User: The target is a bacterial CinA family protein.

Target sequence: MEEPRARAVLEACRARGLMLATAESCTGGLVSGALTAIPGSSDVVDRGFVTYSYPAKTDMLGVPQAMLAEHGAVSEPVARAMAEGALARSGAGVSVAVTGVAGPGASEAKPEGLVHFAAARHGHPTRHKEIRFGALGRDAVRARSVAAALTLLLEILAEE

Starting minibinder sequence: LPALRRLRRRKEELIRQIIELLKQHDRGEINDEQFARKVEAILVKLRAVIAETARVKAEEAAMQ

Predicted starting complex, target first:
């Protein structure tokens, strides 16, 4: 179902001469997977970071420990830091970050289905989006998050 | 005003059309099959513009 969005993201990146990186937590690599499932994606996709633990977010993406302690991983500041970190620590010109509660149940006092997204692009303000999917089930929250991440990438790729 | 500027504007127009289709799909104005078909139609055009851009850039580099 996300194939049209993934194809569009890849072509938008090609149109702008940009490489792409992902920074995923709750989606576990599914955003990168949706993109790399398209033949020829290697000319666009630089890398994917999958950072499940707080130390991994700091070690791989440079998310400040104090930020994680204050806001938790499922938060706007952390989503922004993940996207900006993926951009800074890769060959990419555009990135997307996903951090959220896929379920079942709440996590870290955040409700099931709360997902934060950010997209970063060199020379552009980082975009953020918060979506509350609700208790759709783990697979459904993860799938909806992939679609939302790809949409946010297209939105920042559409900027002048 | 080189051809590259015209091609860049065309790329921007096509990307905006894709965003509009995303909005239509989110609003339920088109179903999944219509969305996939309409996006692919725009991607055909975008791929052509990307290929032409690469060709023009290669010609410019060869003259240097």
């Amino acid at each position: 179902m996300e194939e049209p969005r993934a194809r569009a993201v890849l072509e938008a990146c090609r149109a702008r001469g940009l490489m792409l990186a992902t920074a995923e937590s709750c989606t576990g690599g599914l955003v990168s997977g949706a993109l790399t499932a398209i033949p020829g994606s290697s000319d666009v996709v630089d890398r994917g970071f999958v950072t499940y633990s707080y130390p991994a977010k700091t070690d791989m993406l440079g998310v400040p420990q104090a930020m994680l302690a204050e806001h938790g991983a499922v938060s706007e500041p952390v989503a922004r830091a993940m996207a900006e970190g993926a951009l800074a620590r890769s060959g990419a010109g555009v990135s997307v970050a996903v951090t959220g509660v896929a379920g079942p149940g709440a996590s870290e006092a955040k409700p099931e289905g709360l997902v934060h997204f950010a997209a970063a692009r060199h020379g552009h303000p980082t975009r953020h989006k918060e979506i509350r999917f609700g208790a759709l089930g783990r697979d459904a929250v993860r799938a909806r998050s992939v679609a939302a991440a790809l949409t946010l990438l297209l939105e920042i790729l559409a900027e002048e | 005003l080189p051809a590259l500027r015209r091609l860049r504007r065309r790329k921007e127009e096509l990307i905006r059309q894709i965003i509009e289709l995303l909005k239509q799909h989110d609003r339920g104005e088109i179903n999944d099959e219509q969305f996939a078909r309409k996006v692919e139609a725009i991607l055909v055009k975008l791929r052509a513009v990307i290929a032409e851009t690469a060709r023009v850039k290669a010609e410019e580099a060869a003259m240097q």

All structures and binding outcomes here are computed predictions, not assay measurements.

The first trial changes binder Arg47, which rests against target Glu11 from helix 2, to Leu. What is the expected outcome relative to the starting design?

Reply: Binding is likely to be greatly impaired. No reliable pose emerges, so the cause is uncertain, but a positive charge may be needed beside the acidic target Glu11. The starting design remains the current lead.

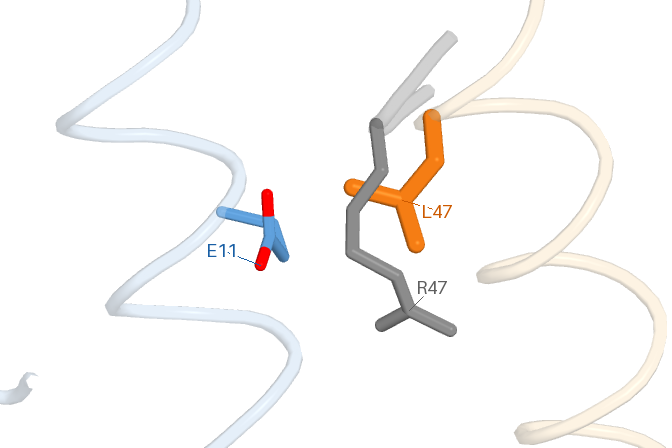
Arg47 to Leu beside target Glu11, with the old side chain in gray, the new one in orange and target residues in blue. Dashes in these pictures mark polar contacts in a single prediction; the discussion ignores those that don't recur across predictions.

User: Binder Leu43, on helix 2, sits against target Arg7, Ala8 and Glu11. How should Leu43 to Phe rank against the current lead?

Reply: Far below it in predicted binding. The variant cannot be placed on the target with confidence. An aromatic ring is probably too bulky where the helices come together around target Ala8.

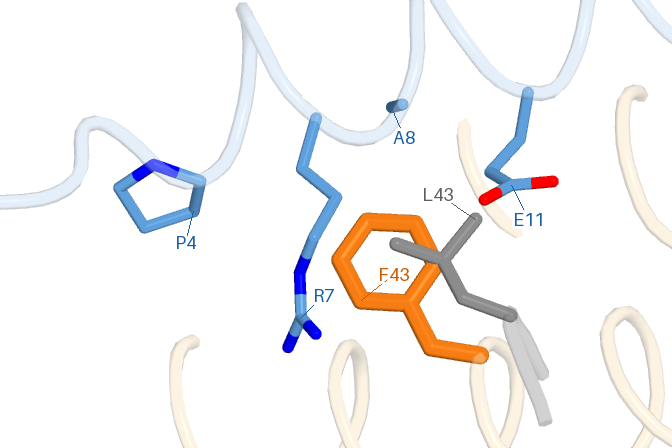
Leu43 to Phe with target Pro4, Arg7, Ala8 and Glu11.

User: On helix 1, binder Leu22 touches target Arg5, Thr151 and Leu154. Does Leu22 to Gln make a better binder?

Reply: No, it is predicted to be a much poorer one, with no dependable bound arrangement. Glutamine may push a polar amide toward the hydrophobic target Leu154, where it would shed water without finding good hydrogen bond partners.

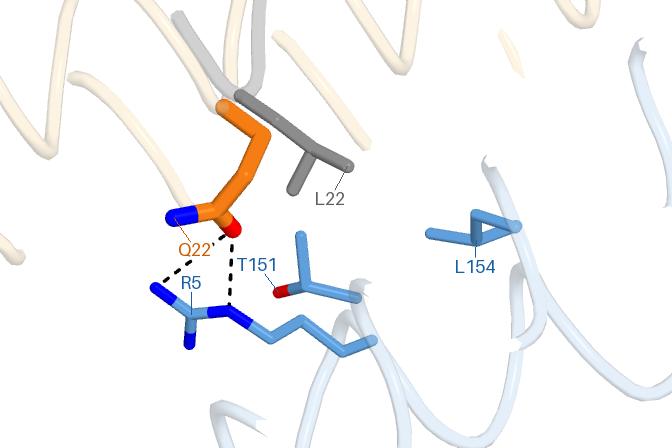
Leu22 to Gln among target Arg5, Thr151 and Leu154.

User: Binder Leu46, on helix 2, leans on target Glu11. Does Leu46 to Val improve or worsen binding?

Reply: It worsens predicted binding. Valine still touches target Glu11, so the contacts alone do not explain the drop. Its shorter side chain may fill the space less well.

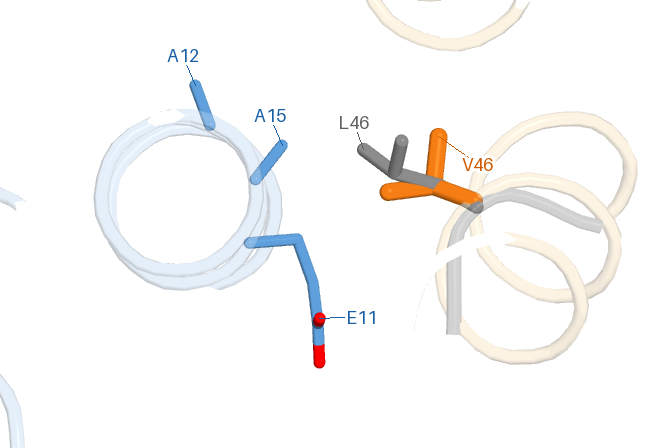
Leu46 to Val near target Glu11, Ala12 and Ala15.

User: Back at binder Leu43, which contacts target Arg7, Ala8 and Glu11, is binding lost with Leu43 to Ile?

Reply: Yes, modelled binding declines. Isoleucine reaches the same target residues and is similarly hydrophobic, which leaves no clear cause. Its particular shape may fit less comfortably.

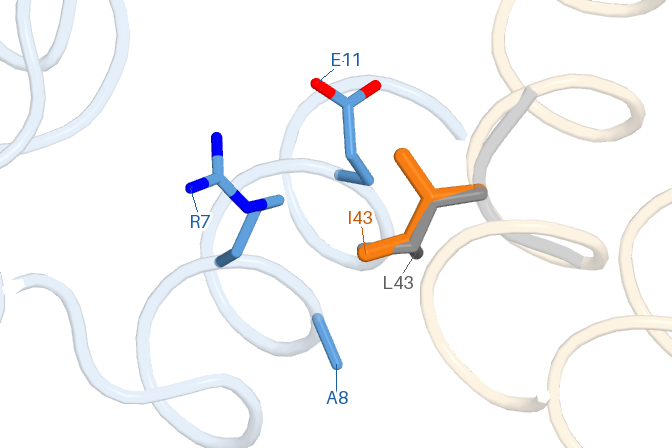
Leu43 to Ile facing target Arg7, Ala8 and Glu11.

User: Binder Ile50, further along helix 2, lies against target Arg14 and Ala15. Could Ile50 to Asn weaken the interaction?

Reply: Yes, it is expected to weaken it. Asparagine keeps the contact with target Ala15 and forms a hydrogen bond to target Glu11, but loses target Arg14. The new bond probably does not repay the loss of nonpolar packing. The starting design is still the current lead.

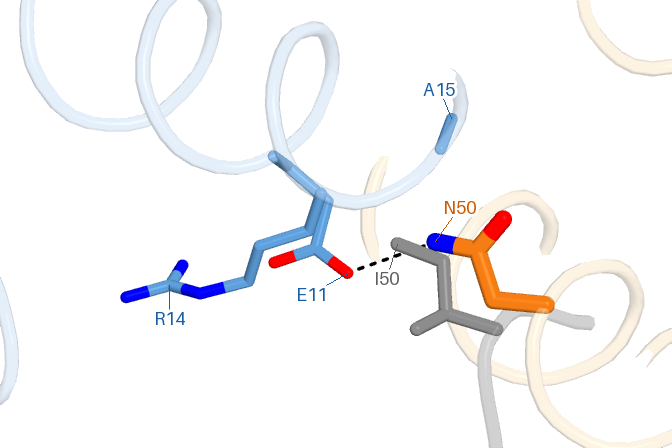
Ile50 to Asn with target Glu11, Arg14 and Ala15.

User: Binder Lys23, on helix 1, makes no consistent contact with the target. What is the expected outcome of Lys23 to Tyr?

Reply: Binding is likely improved relative to the current lead. Tyrosine lies against target Glu155 and forms a hydrogen bond with it. A rigid ring tipped with a hydroxyl seems to suit this spot better than a flexible lysine, offering both a packing surface and a donor for the carboxylate. The mutation is carried forward.

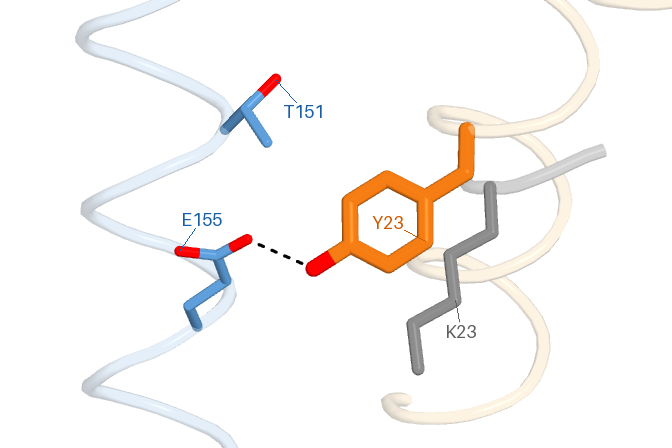
Lys23 to Tyr beside target Thr151 and Glu155.

User: On helix 2, binder Glu40 only grazes target Arg7, while binder Arg47 rests against target Glu11 and now forms a salt bridge with it. How should a variant with both Glu40 to Asp and Arg47 to Tyr rank?

Reply: Far below the current lead in the predictions, so neither mutation is kept. Binder Asp40 gains a salt bridge to target Arg7, while binder Tyr47 touches target Glu11 without pairing with its charge. Losing the positive charge would fit the earlier leucine result, but this trial cannot separate the two mutations.

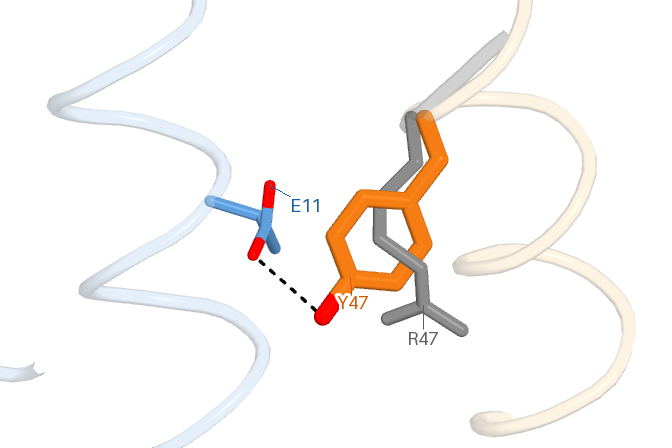
Arg47 to Tyr next to target Glu11.

User: Binder Leu46 still contacts target Glu11. Is the Leu46 to His version a better binder than the current lead?

Reply: No, its computed binding is far poorer. Histidine still meets target Glu11, but binder Arg47 loses its salt bridge to that residue. Binder Lys11 also loses both its packing against target Ala15 and its hydrogen bond to that residue's backbone. The polar ring may fit badly enough to unsettle its neighbors.

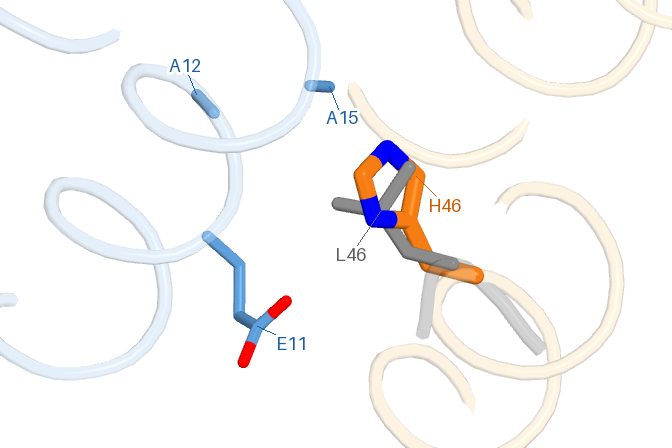
Leu46 to His with target Glu11, Ala12 and Ala15.

User: Binder Arg8, early in helix 1, just brushes target Glu160. Does Arg8 to Asn improve or worsen binding?

Reply: It improves predicted binding and joins Tyr23 in the current lead. Asparagine itself only skims target Arg16 and Glu160. Elsewhere, binder Arg16 gains contact with target Ala158 and binder Leu46 with target Ala15, while binder Glu12 loses a salt bridge to target Arg16. The benefit may come from a small shift in how the binder sits, though the contacts do not settle it.

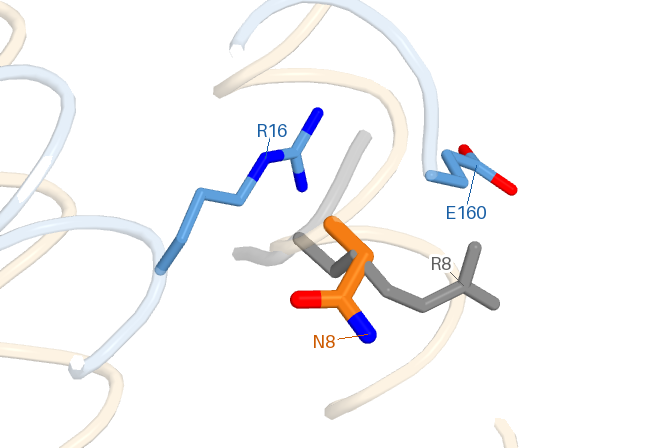
Arg8 to Asn near target Arg16 and Glu160.

User: Binder Leu46 now touches target Glu11 and Ala15. Is binding lost with Leu46 to Arg?

Reply: Yes, predicted binding declines sharply, and no trustworthy pose appears. Although target Glu11 offers an opposite charge, arginine is probably too long and polar for the space. Together with the valine and histidine results, this suggests a site that suits leucine's size and hydrophobicity, and leucine stays.

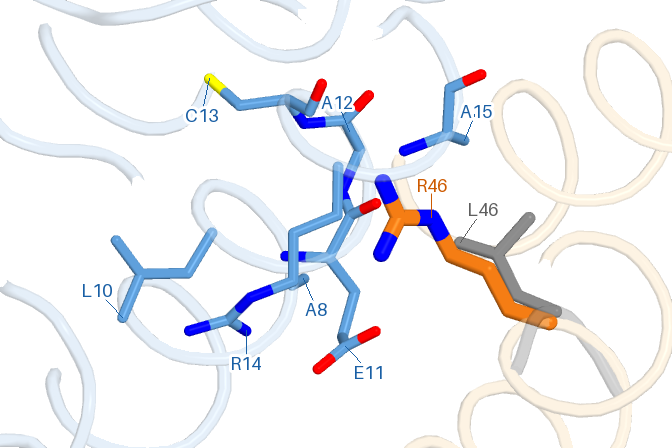
Leu46 to Arg, laid onto the earlier design's pose, with target residues including Ala8, Glu11, Ala12 and Ala15.

User: On helix 1, binder Glu12 touches target Ala158 and sits near the like charge of target Glu160. Binder Leu22 contacts target Arg5, Thr151 and Leu154. Could Glu12 to Ser together with Leu22 to Ala weaken the interaction?

Reply: That is unlikely, as the pair is predicted to strengthen it, and both enter the current lead. Binder Ser12 forms hydrogen bonds to target Arg16 and the backbone of target Ala158. Binder Ala22 gives up leucine's packing, but its backbone forms a hydrogen bond to target Arg5. Binder Tyr23 adds a hydrogen bond to target Lys129 and contact with target Thr151, while binder Arg16 and Leu46 lose their newly gained contacts.

Relief of charge repulsion may help, and a smaller residue at position 22 may let the helix settle closer. Neither mutation can be credited alone.

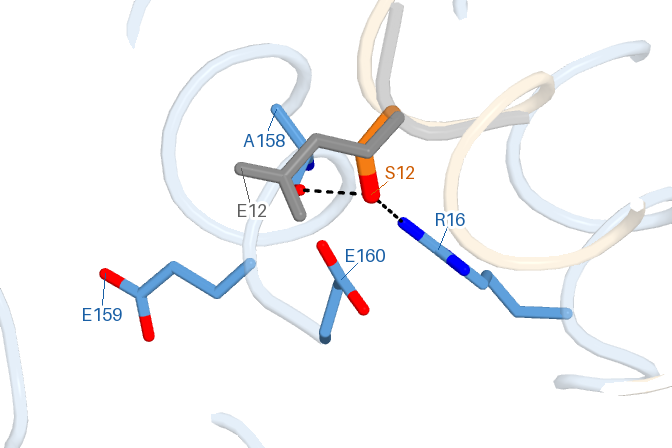
Glu12 to Ser with target Arg16, Ala158, Glu159 and Glu160.

User: Binder Arg47 lies against target Glu11, close to the similarly charged target Arg7. What is the expected outcome of Arg47 to Lys?

Reply: Binding is likely comparable, and the current lead keeps arginine. Lysine has the same contact and the same positive neighbor. Since both variants with an uncharged residue here fare much worse, a long, positive side chain appears to matter more than which one it is.

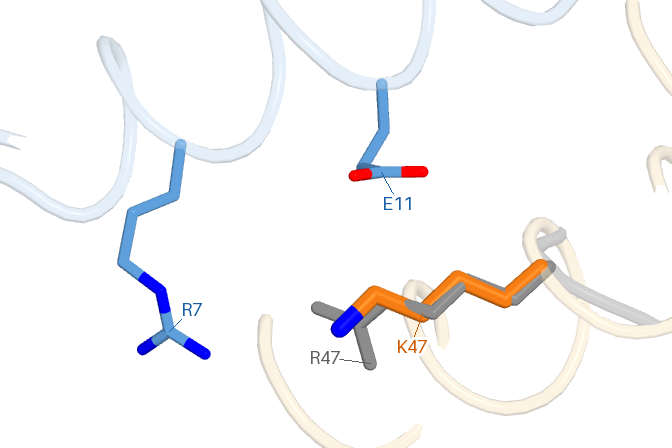
Arg47 to Lys beside target Arg7 and Glu11.

User: Binder Leu43 still sits against target Arg7, Ala8 and Glu11. How should Leu43 to Val rank?

Reply: Level with the current lead in modelled binding, so leucine stays. Valine keeps those contacts, and binder Leu46 regains target Ala15. Valine branches near the backbone just as isoleucine does, so branching alone is unlikely to explain isoleucine's decline. The smaller residue may be easier to accommodate, although the surrounding design also differs between the two trials.

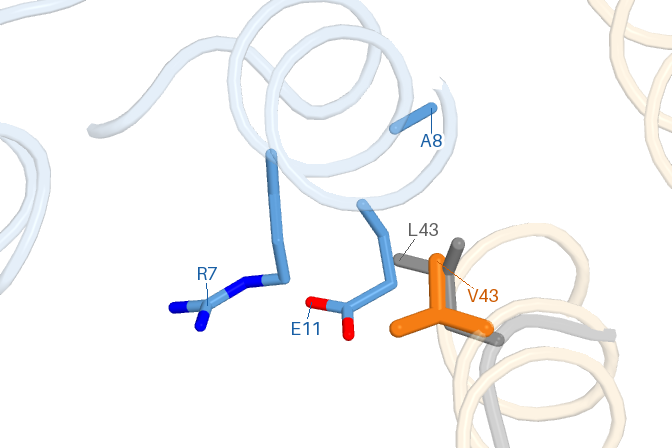
Leu43 to Val with target Arg7, Ala8 and Glu11.

User: Binder Ser12 has hydrogen bonds to target Arg16 and the backbone of target Ala158. Does Ser12 to Lys make a better binder?

Reply: No, the two are predicted to be on par, and serine is retained. Lysine trades those bonds for a salt bridge to target Glu159, which binder Arg16 also pairs with. The exchange seems even, perhaps because both serine and lysine avoid placing a negative charge by the target's acidic tail.

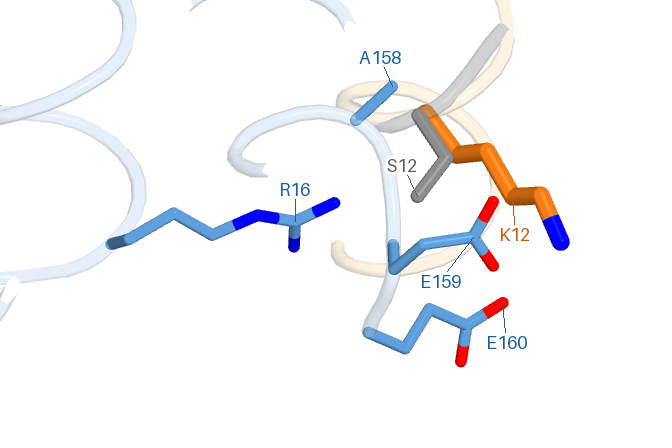
Ser12 to Lys near target Arg16, Ala158, Glu159 and Glu160.

User: Binder Ala22 meets target Arg5 through a backbone hydrogen bond. Does Ala22 to Ser improve or worsen binding?

Reply: Neither, as it looks neutral in the predictions, so alanine stays. Serine keeps the backbone bond and adds hydrogen bonds to target Arg5 and Thr151. These may only offset the cost of stripping water from its hydroxyl. A small polar group appears tolerable here, unlike the longer glutamine in the starting design.

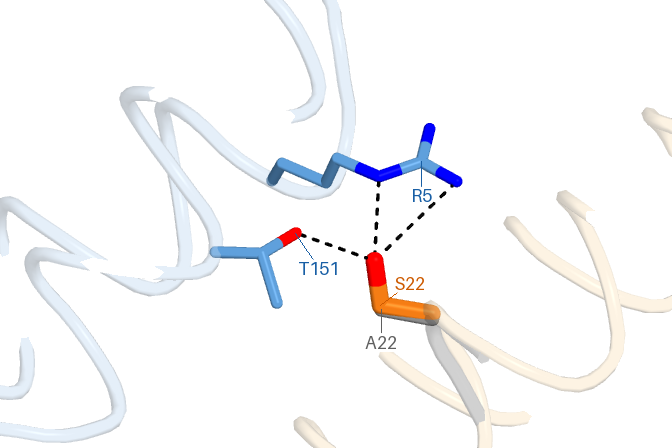
Ala22 to Ser beside target Arg5 and Thr151.

User: Which design is best overall, and what does this target want from a binder?

Reply: The best design carries Arg8 to Asn, Glu12 to Ser, Leu22 to Ala and Lys23 to Tyr. Its predicted binding is far better than the starting design's, and its interface is modelled with confidence.

Final sequence: LPALRRLNRRKSELIRQIIELAYQHDRGEINDEQFARKVEAILVKLRAVIAETARVKAEEAAMQ

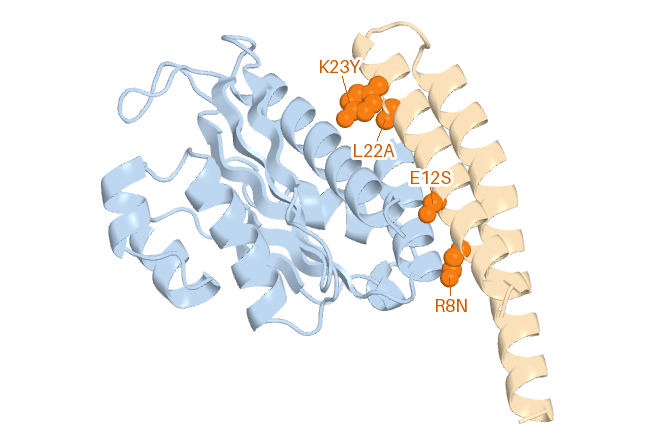
The final complex, with the target in pale blue, the binder in pale orange and side chains that differ from the start as orange spheres.

The predictions favor a hydrophobic face laid across two target helices. From binder helix 1, Ile15, Ile18 and Ile19 cover target Ala8, Ala12, Leu154, Glu155 and Ala158. From helix 2, Phe35 and Val39 gather around target Pro4, though no trial varies any of these. Further along helix 2, aliphatic residues are preferred: leucine or valine at 43, leucine at 46 and isoleucine at 50. Position 47 favors arginine or lysine beside target Glu11.

Polar contacts flank that face. At one end, the predictions favor binder Tyr23 reaching target Lys129 and Glu155, with alanine or serine at 22, while binder His25 and Asp26 engage target Arg5. At the other, binder Lys11 bonds to the backbone of target Ala15, asparagine outranks arginine at binder position 8, and serine or lysine suits position 12.

On the binder, they argue against phenylalanine or isoleucine at 43, glutamine at 22, asparagine at 50, and shorter or polar replacements for Leu46. Removing the positive charge at 47 also looks unfavorable, as, more tentatively, does an acidic residue at 12.